# Tuning a minibinder along the strand of a leucine-rich repeat protein

The target, a Bacteroidota leucine-rich repeat domain-containing protein: MAKISKRTKWRFEKLANSMEAYYHQLDLRSWDEFDDEAFEFIMQKVKGVNMLDLNELDISNASIALLPRLEYVKELRIKGCRMIDNRAIPFIREIRQLEFLHAKGTGITIEGLLQIGPSDKFKEILFSAEEGIDISEKMSALIKAMPFCKFVINGTVY

The starting 65-residue minibinder: MKKKRKRKRKYLILVPAKKVTEEILELLKEFRKGNKEALKKLEEISKKTDTPIVSEYDDDDYYDY

The predicted pose of the binder on its target:
């Protein structure tokens, strides 16, 4: 186990010590200088989360790699986590019970989502795509792979 | 003169599974719709418990000295 830096311990030890095993909602959004080390420290005791909101944090794919160990994460919000990209997809695929993924403003692309493969567990996925590019063929493939999923791309429902 | 640059309040909303109630669920739903009064009510509930559900972590999003 990597040592937690003195700064991270100073900032988060009280919270980390008070964490519970199971959360209905764990909303950490927009916390300044909240990085992968802080996330690992805070999540040590956590075993399951219905809604995990990590919007606008300074975390990367390394934080997503921690989530498959949880018993469940039903909704994951990572909007604006610019250091998260398609390299997180193998870990996202393994997150147990994941139904809702909100990844607008990340480097996750339709090509990355296609790499998840066939799945009937996702209910809704929000992400960003480059404007002005015809994605209709790729969207057809994505919908076929995930027939129960509502896709929202750049604010448009598909 | 000192100007506050704070644009958005930071909220730490941690609802342990064992603490959830129908009232808290309704307030969380209303807050996600943009009803800011729901946050105030969640804060009131949080203050009445030994374990806070809502905390504001550092109320400075932008620090002007």
């Amino acid at each position: 186990m990597a040592k937690i830096s003195k700064r991270t311990k100073w900032r988060f030890e009280k919270l980390a010590n008070s964490m519970e095993a199971y959360y209905h909602q764990l909303d950490l959004r927009s916390w300044d200088e909240f990085d992968d080390e802080a996330f690992e420290f805070i999540m040590q005791k956590v075993k399951g989360v219905n809604m995990l909101d990590l919007n606008e944090l300074d975390i990367s794919n390394a934080s997503i790699a921690l989530l498959p160990r949880l018993e469940y994460v039903k909704e994951l919000r990572i909007k604006g986590c610019r250091m998260i990209d398609n390299r997180a997809i193998p870990f996202i695929r393994e997150i147990r019970q994941l139904e809702f993924l909100h990844a607008k403003g990340t480097g996750i692309t339709i090509e990355g989502l296609l790499q998840i493969g066939p799945s009937d567990k996702f209910k809704e996925i929000l992400f960003s795509a480059e404007e002005g590019i015809d994605i209709s063929e790729k969207m057809s493939a994505l919908i076929k792979a995930m027939p129960f999923c509502k896709f929202v791309i750049n604010g448009t429902v598909y | 003169m000192k100007k506050k640059r704070k644009r958005k309040r930071k909220y730490l909303i941690l609802v342990p599974a064992k603490k959830v109630t129908e009232e808290i669920l309704e307030l969380l739903k209303e807050f996600r719709k943009g009803n800011k009064e729901a946050l105030k009510k969640l804060e009131e509930i949080s203050k009445k418990t030994d374990t806070p559900i809502v905390s504001e972590y550092d109320d400075d999003d932008y620090y002007d000295y």

In the starting model, the binder's first strand and the loop after it form backbone hydrogen bonds with the target between Y22 and D27. The binder's helix reaches target H24 and E75, and its second strand touches target W31. All structures here are models, and every binding outcome is a prediction drawn from them, not a measurement.

Each step makes swaps in the template, the best design so far. Swaps always name binder residues.

## Step 1: K4R/L14T/D58Y

Binder L14 packs against target Y23 and L26, while K4 and D58 make no lasting contact. The swaps are predicted to make a better binder, which becomes the template.

T14 keeps that packing and hydrogen-bonds to the backbone of target D27. The pose shifts: the binder leaves target W31, and its Y11 gains a backbone hydrogen bond to target R29. Threonine's hydroxyl plausibly helps, though its effect is not isolated.

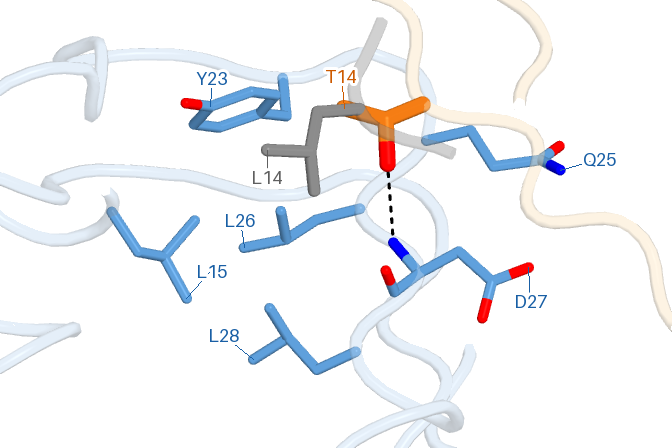
L14T beside target Y23, L26 and D27, with the old side chain gray, the new one orange and target residues blue. These views use one predicted model apiece and draw its polar contacts as dashes; the description keeps to bonds found in a majority of the models.

## Step 2: P16L/Y57H

Binder P16 rests on target E20 and Y23, and Y57 on target S30. The predicted outcome is a large loss of affinity, so the template stays.

L16 keeps proline's partners, but H57 only grazes the target. The pose moves, breaking binder Y11's bond and bringing binder K10 near the like-charged target R29. Losing proline's rigidity or tyrosine's larger ring could be responsible.

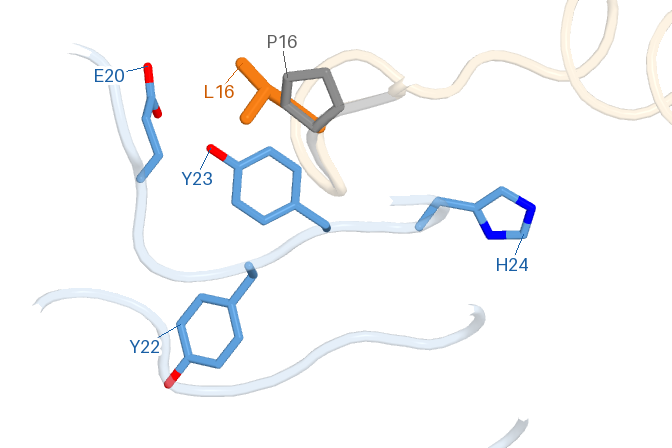
P16L near target E20 and Y23.

## Step 3: L25E/E56P

Binder L25 lies against target H24; E56 has no steady partner. Relative to the template, the pair weakens the modelled association and is dropped.

E25 still touches target H24. A charge may suit this packing role poorly, or proline, lacking a backbone NH, may disturb the second strand.

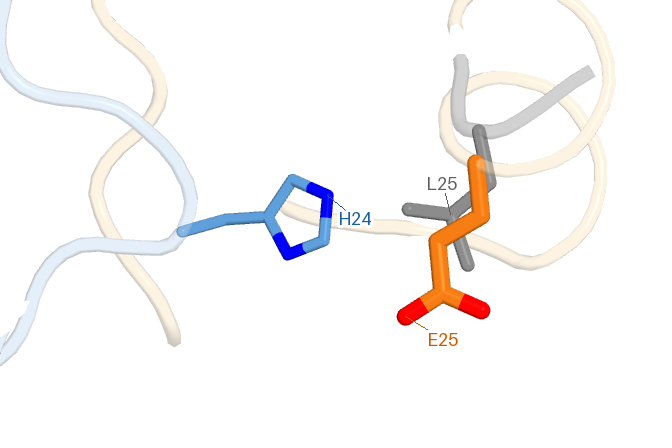
L25E beside target H24.

## Step 4: L12I/A17L/L25M

Binder L12 touches target D27, R29 and S30, A17 sits on target Y22 and Y23, and L25 meets target H24. With these swaps, predicted binding is essentially untouched, and the template stays.

The replacements keep the same partners, although binder I13 loses a backbone bond to target D27. These positions seem to tolerate other hydrophobic side chains.

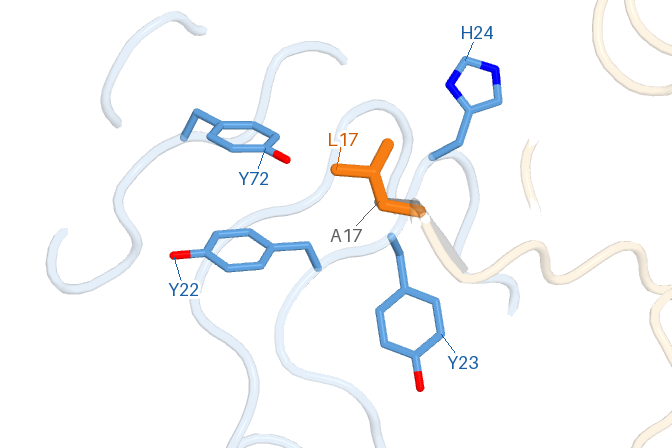
A17L near target Y22 and Y23.

## Step 5: L12A/Y57F

Binder L12 contacts target D27, R29 and S30, the last shared with binder Y57. The variant is a stronger binder in the model and becomes the template.

A12 touches only target D27, while F57 covers target R29 and S30. Trimming position 12 may make room for the ring, so the swaps could be cooperating.

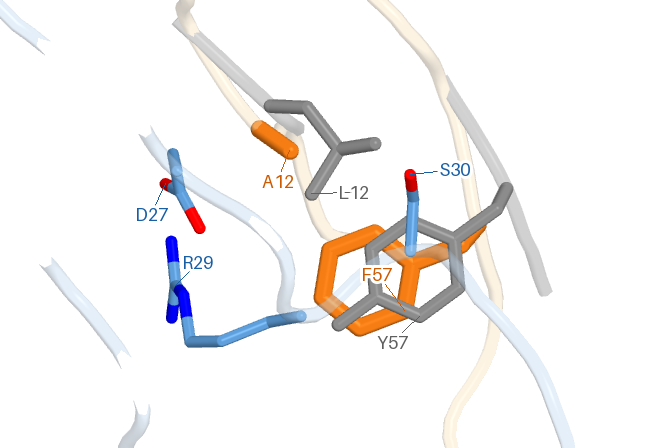
L12A/Y57F with target D27, R29 and S30.

## Step 6: T14V/V15K

Binder T14 packs on target Y23 and L26 and bonds to D27, while V15 pairs backbones with target H24 and Q25. The swaps are predicted to make a far poorer binder and are discarded.

No reliable placement emerges, so contacts cannot be read. Valine lacks threonine's hydroxyl, and lysine favors strands less than valine; either could unsettle the pairing.

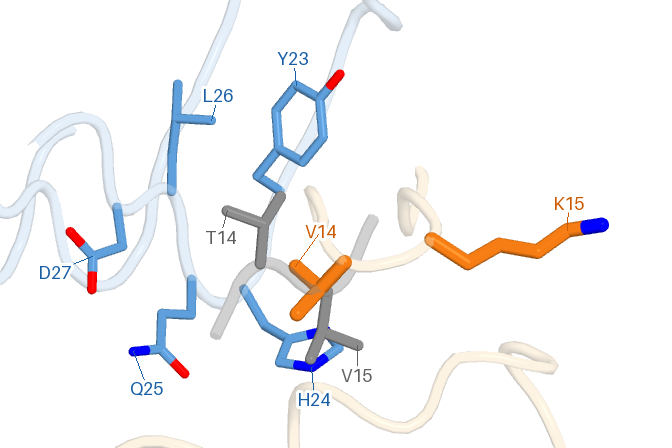
T14V/V15K along target Y23 to D27.

## Step 7: R32Y/F57D

Binder R32 forms a salt bridge with target E75, close to the positively charged R77; F57 covers target R29 and S30. The prediction is a loss of affinity, and the template stands.

Y32 packs against and hydrogen-bonds to target Q25, but the salt bridge is gone. D57 hardly reaches target S30, and binder Y11 loses its bond. The new contacts apparently cannot repay these losses.

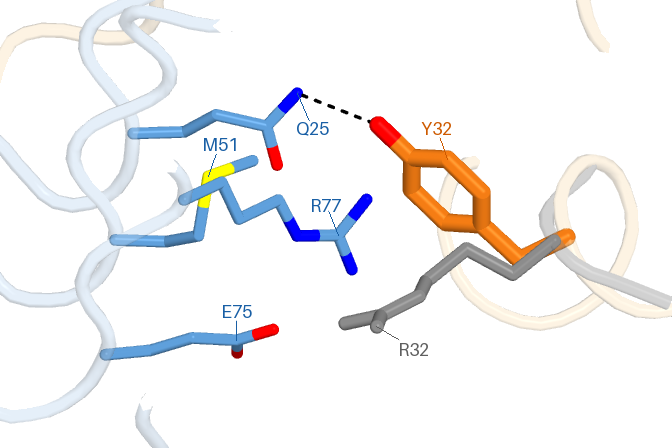
R32Y near target Q25, E75 and R77.

## Step 8: K2S/I13V

Binder K2 has no steady partner, and I13 makes a backbone hydrogen bond to target Q25. The pair leaves the modelled association about the same and is not kept.

S2 stays free, and V13 adds a backbone bond to target D27, evidently without much benefit here.

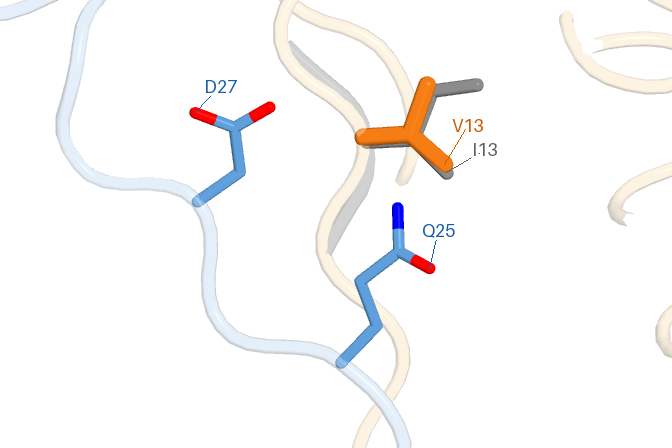
I13V beside target Q25 and D27.

## Step 9: I13V/S55K

Binder I13 bonds to target Q25, and S55 brushes target S30. With these swaps, binding is expected to improve, and both enter the template.

V13 again adds the bond to target D27, while K55 lightly touches target S30 and W31. Since I13V brought no gain alongside K2S, the lysine probably contributes, though its faint contacts do not explain how.

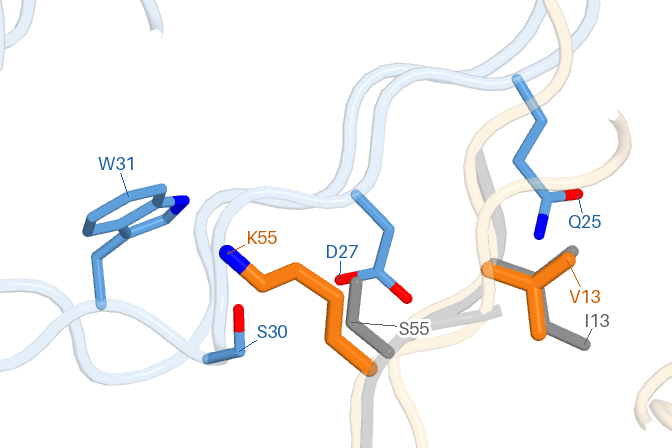
I13V/S55K with target Q25, D27, S30 and W31.

## Step 10: R9K/P52G

Neither binder R9 nor P52 holds on to the target. The variant is predicted to be a weaker binder and is set aside.

The replacements make no steady contact either, so the interface offers no explanation. Glycine in place of proline may loosen the binder's own loop.

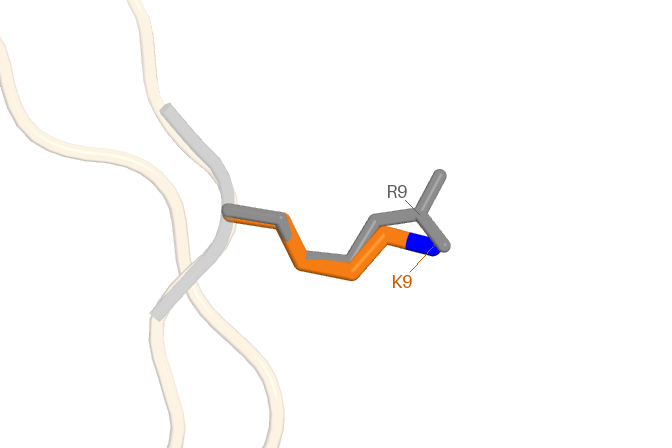
R9K, with no target residue close enough to draw.

## Step 11: K18G/K55G

Binder K18 forms a salt bridge with target E20, and K55 skims target S30 and W31. The swaps make a much poorer binder in the model, so the template stays.

G18 loses the bridge, and G55 only grazes target S30. The missing charge pair and the extra backbone flexibility are both plausible causes.

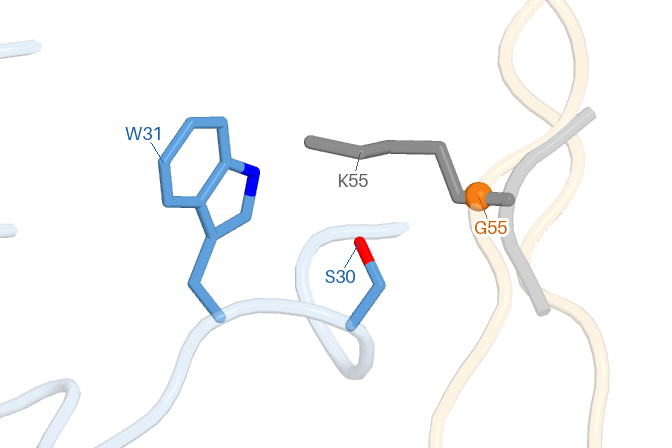
K55G near target S30 and W31.

## Step 12: T14L/K55S/F57I

Binder T14 touches target Y23, L26 and D27, while K55 and F57 lie along target R29 to W31. The predicted outcome is a large loss of affinity, and nothing carries forward.

L14 adds packing on target L15 but cannot make threonine's hydrogen bond. S55 barely reaches the target, and I57 moves to target W31. The pose shifts, making some new bonds but breaking those from binder Y11 to target R29 and binder V13 to target Q25. This fits a role for threonine in setting the strand's position, without proving it.

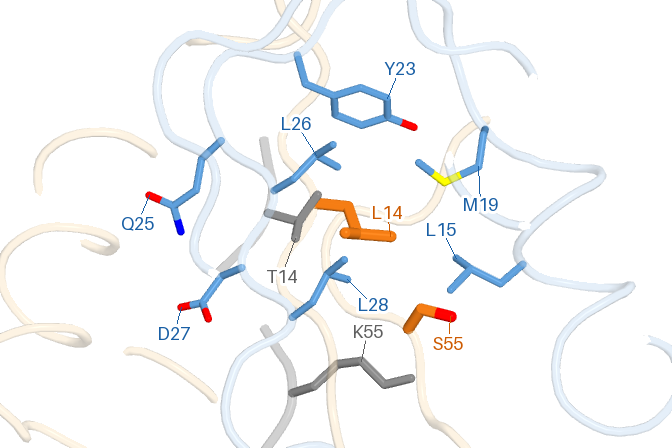
T14L/K55S with target L15, Y23, L26 and D27.

## Step 13: V13L/K18R/L25I

Binder V13 bonds to target Q25 and D27, K18 pairs with target E20, and L25 leans on target H24. The swaps leave the predicted association roughly unaltered and are not adopted.

All these interactions survive, with added packing from binder R18 and L28. Preserving charge and hydrophobic character seems to preserve each role.

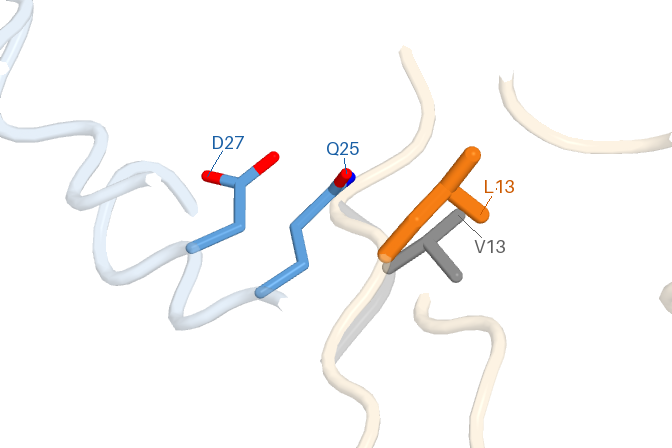
V13L beside target Q25 and D27.

## Step 14: V15N/R32K

Binder V15 pairs with the backbone of target H24 and Q25, and R32 bridges to target E75. With these swaps, predicted binding is severely compromised, and the template remains.

The model cannot settle on a binding position. Asparagine is a poor strand former and may disrupt the pairing, while lysine keeps the charge but has less reach than arginine.

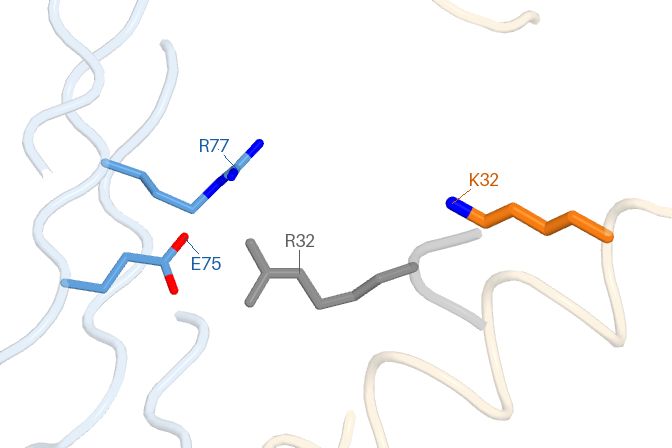
R32K near target E75 and R77, with the variant laid onto the earlier design's pose.

## Step 15: P16I/K18L/L25E

Binder P16 packs on target E20 and Y23, K18 pairs with target E20, and L25 touches target H24. The variant is a far weaker binder by prediction and is dropped.

Its placement is too uncertain to interpret. All three positions were also changed in earlier setbacks, and lost rigidity, charge pairing or hydrophobic character could each contribute.

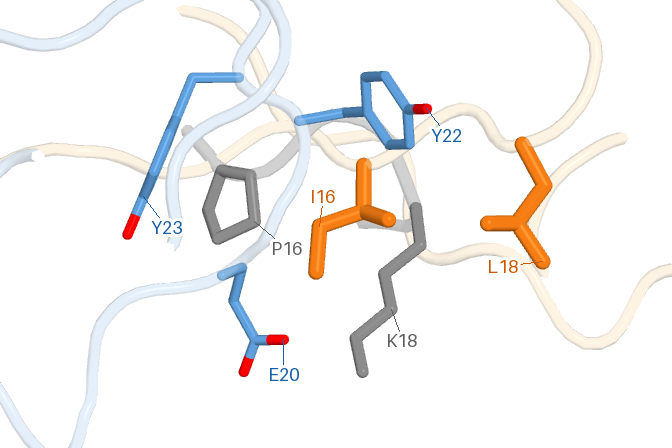
P16I/K18L near target E20, Y22 and Y23.

## Step 16: R7K/K8R

Binder R7 and K8 have no lasting target contacts. Exchanging them is predicted to make an equivalent binder, so the template stays.

Both positions remain unengaged and the net charge is the same, which likely explains the indifference.

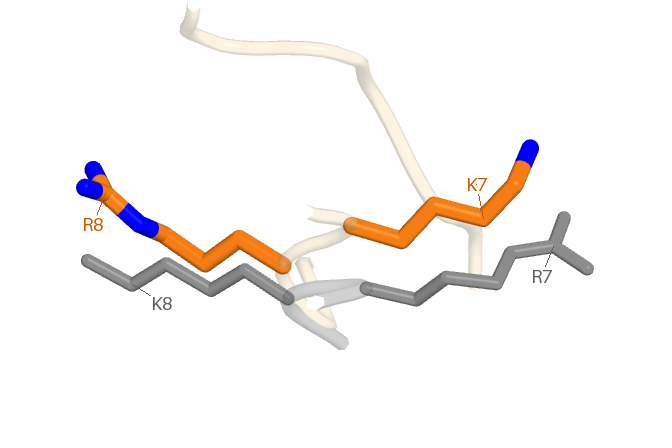
R7K/K8R, with no target residue close enough to draw.

## Step 17: Y11K/F57L

Binder Y11 makes a backbone bond to target R29, and F57 rests on target R29 and S30. The computed outcome is a loss of affinity, and the pair is discarded.

The pose shifts, and binder K55 settles on target W31. K11 loses contact and L57 keeps only target S30, so neither holds target R29. Charge repulsion or the loss of aromatic surface may be why.

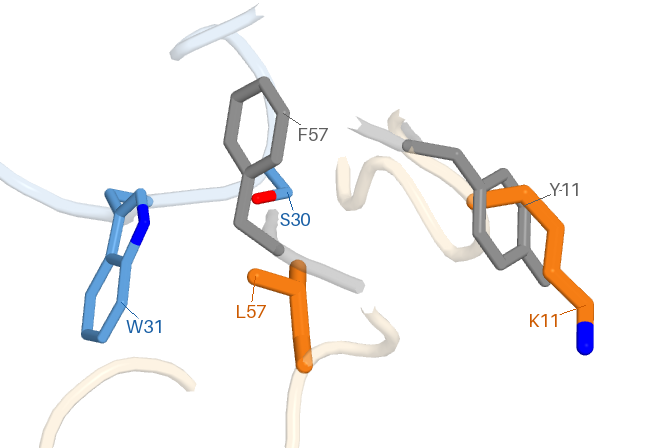
Y11K/F57L near target S30 and W31, with the old binder laid onto the new pose.

## Step 18: V15L/R32M

Binder V15 pairs with target H24 and Q25, and R32 with target E75. The swaps weaken the predicted association, leaving the template in place.

Binder L15 keeps the backbone pairing and packs on target H24, but M32 finds no partner. Binder V13 loses its bond to target Q25, and T14 its packing on target L26. The lost salt bridge or a strand distorted by leucine could account for the decline.

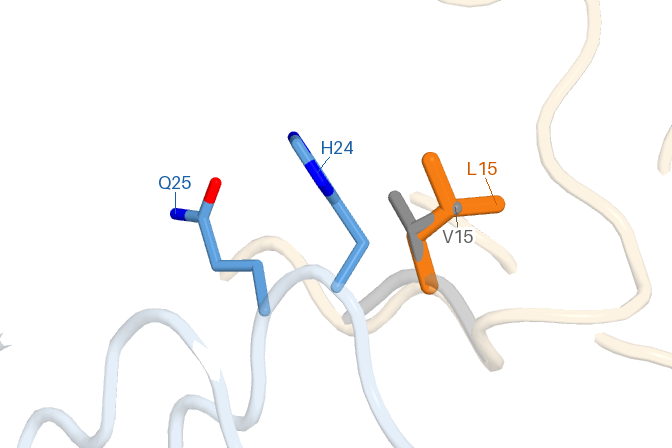
V15L beside target H24 and Q25.

## Step 19: A17V/K18I/L28Y

Binder A17 bonds to target Y22 and packs on it and Y23, K18 bridges to target E20, and L28 grazes target H24 and Q25. With these swaps, binding is expected to be badly compromised, so they are not kept.

No dependable pose results. Isoleucine cannot form the salt bridge, and every variant lacking a positive charge at 18 fares far worse, though always with other swaps present.

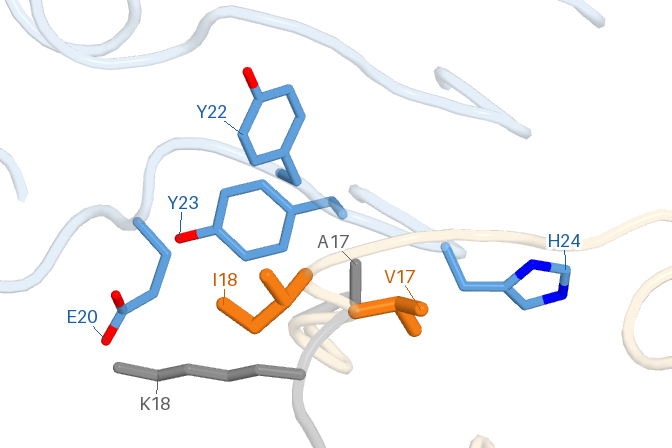
A17V/K18I near target E20, Y22 and Y23.

## What this target wants from a binder

The best design comes from step 9 and carries K4R/L12A/I13V/L14T/S55K/Y57F/D58Y. It is predicted to bind far better than the start, with a confidently modelled interface.

Its sequence: MKKRRKRKRKYAVTVPAKKVTEEILELLKEFRKGNKEALKKLEEISKKTDTPIVKEFYDDDYYDY

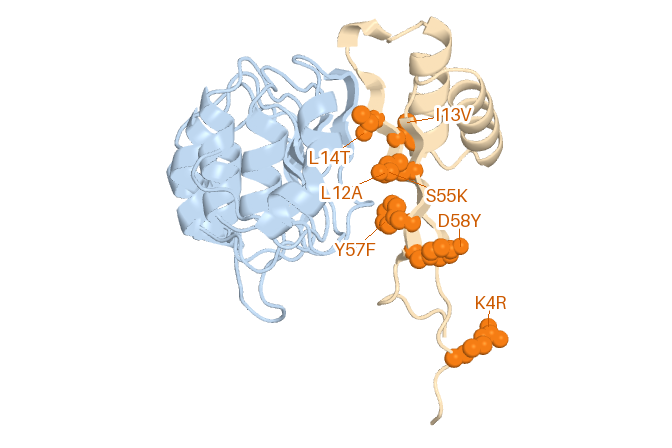
The final complex, with the target pale blue, the binder pale orange and side chains that differ from the start as orange spheres.

The predictions favor a binder whose residues 11 to 17 hydrogen-bond along target Y22 to R29. Within that stretch, they prefer threonine at 14 for both packing and hydrogen bonding, strand-forming valine at 15, and proline at 16 against target E20 and Y23. Binder Y11 and F57, with a small residue at 12, suit the target's R29 end.

Around the strand, the models favor lysine or arginine at binder 18 for target E20, arginine at 32 for target E75, a hydrophobic residue at 25 for target H24, and probably lysine at 55. Positions 13 and 17 tolerate some hydrophobic variation.

Because swaps came in groups, these preferences are inferences. They argue against polar residues at 15, glutamate at 25, replacing either proline at 16 or 52, giving up the aromatic rings at 11 and 57, and removing the salt bridges.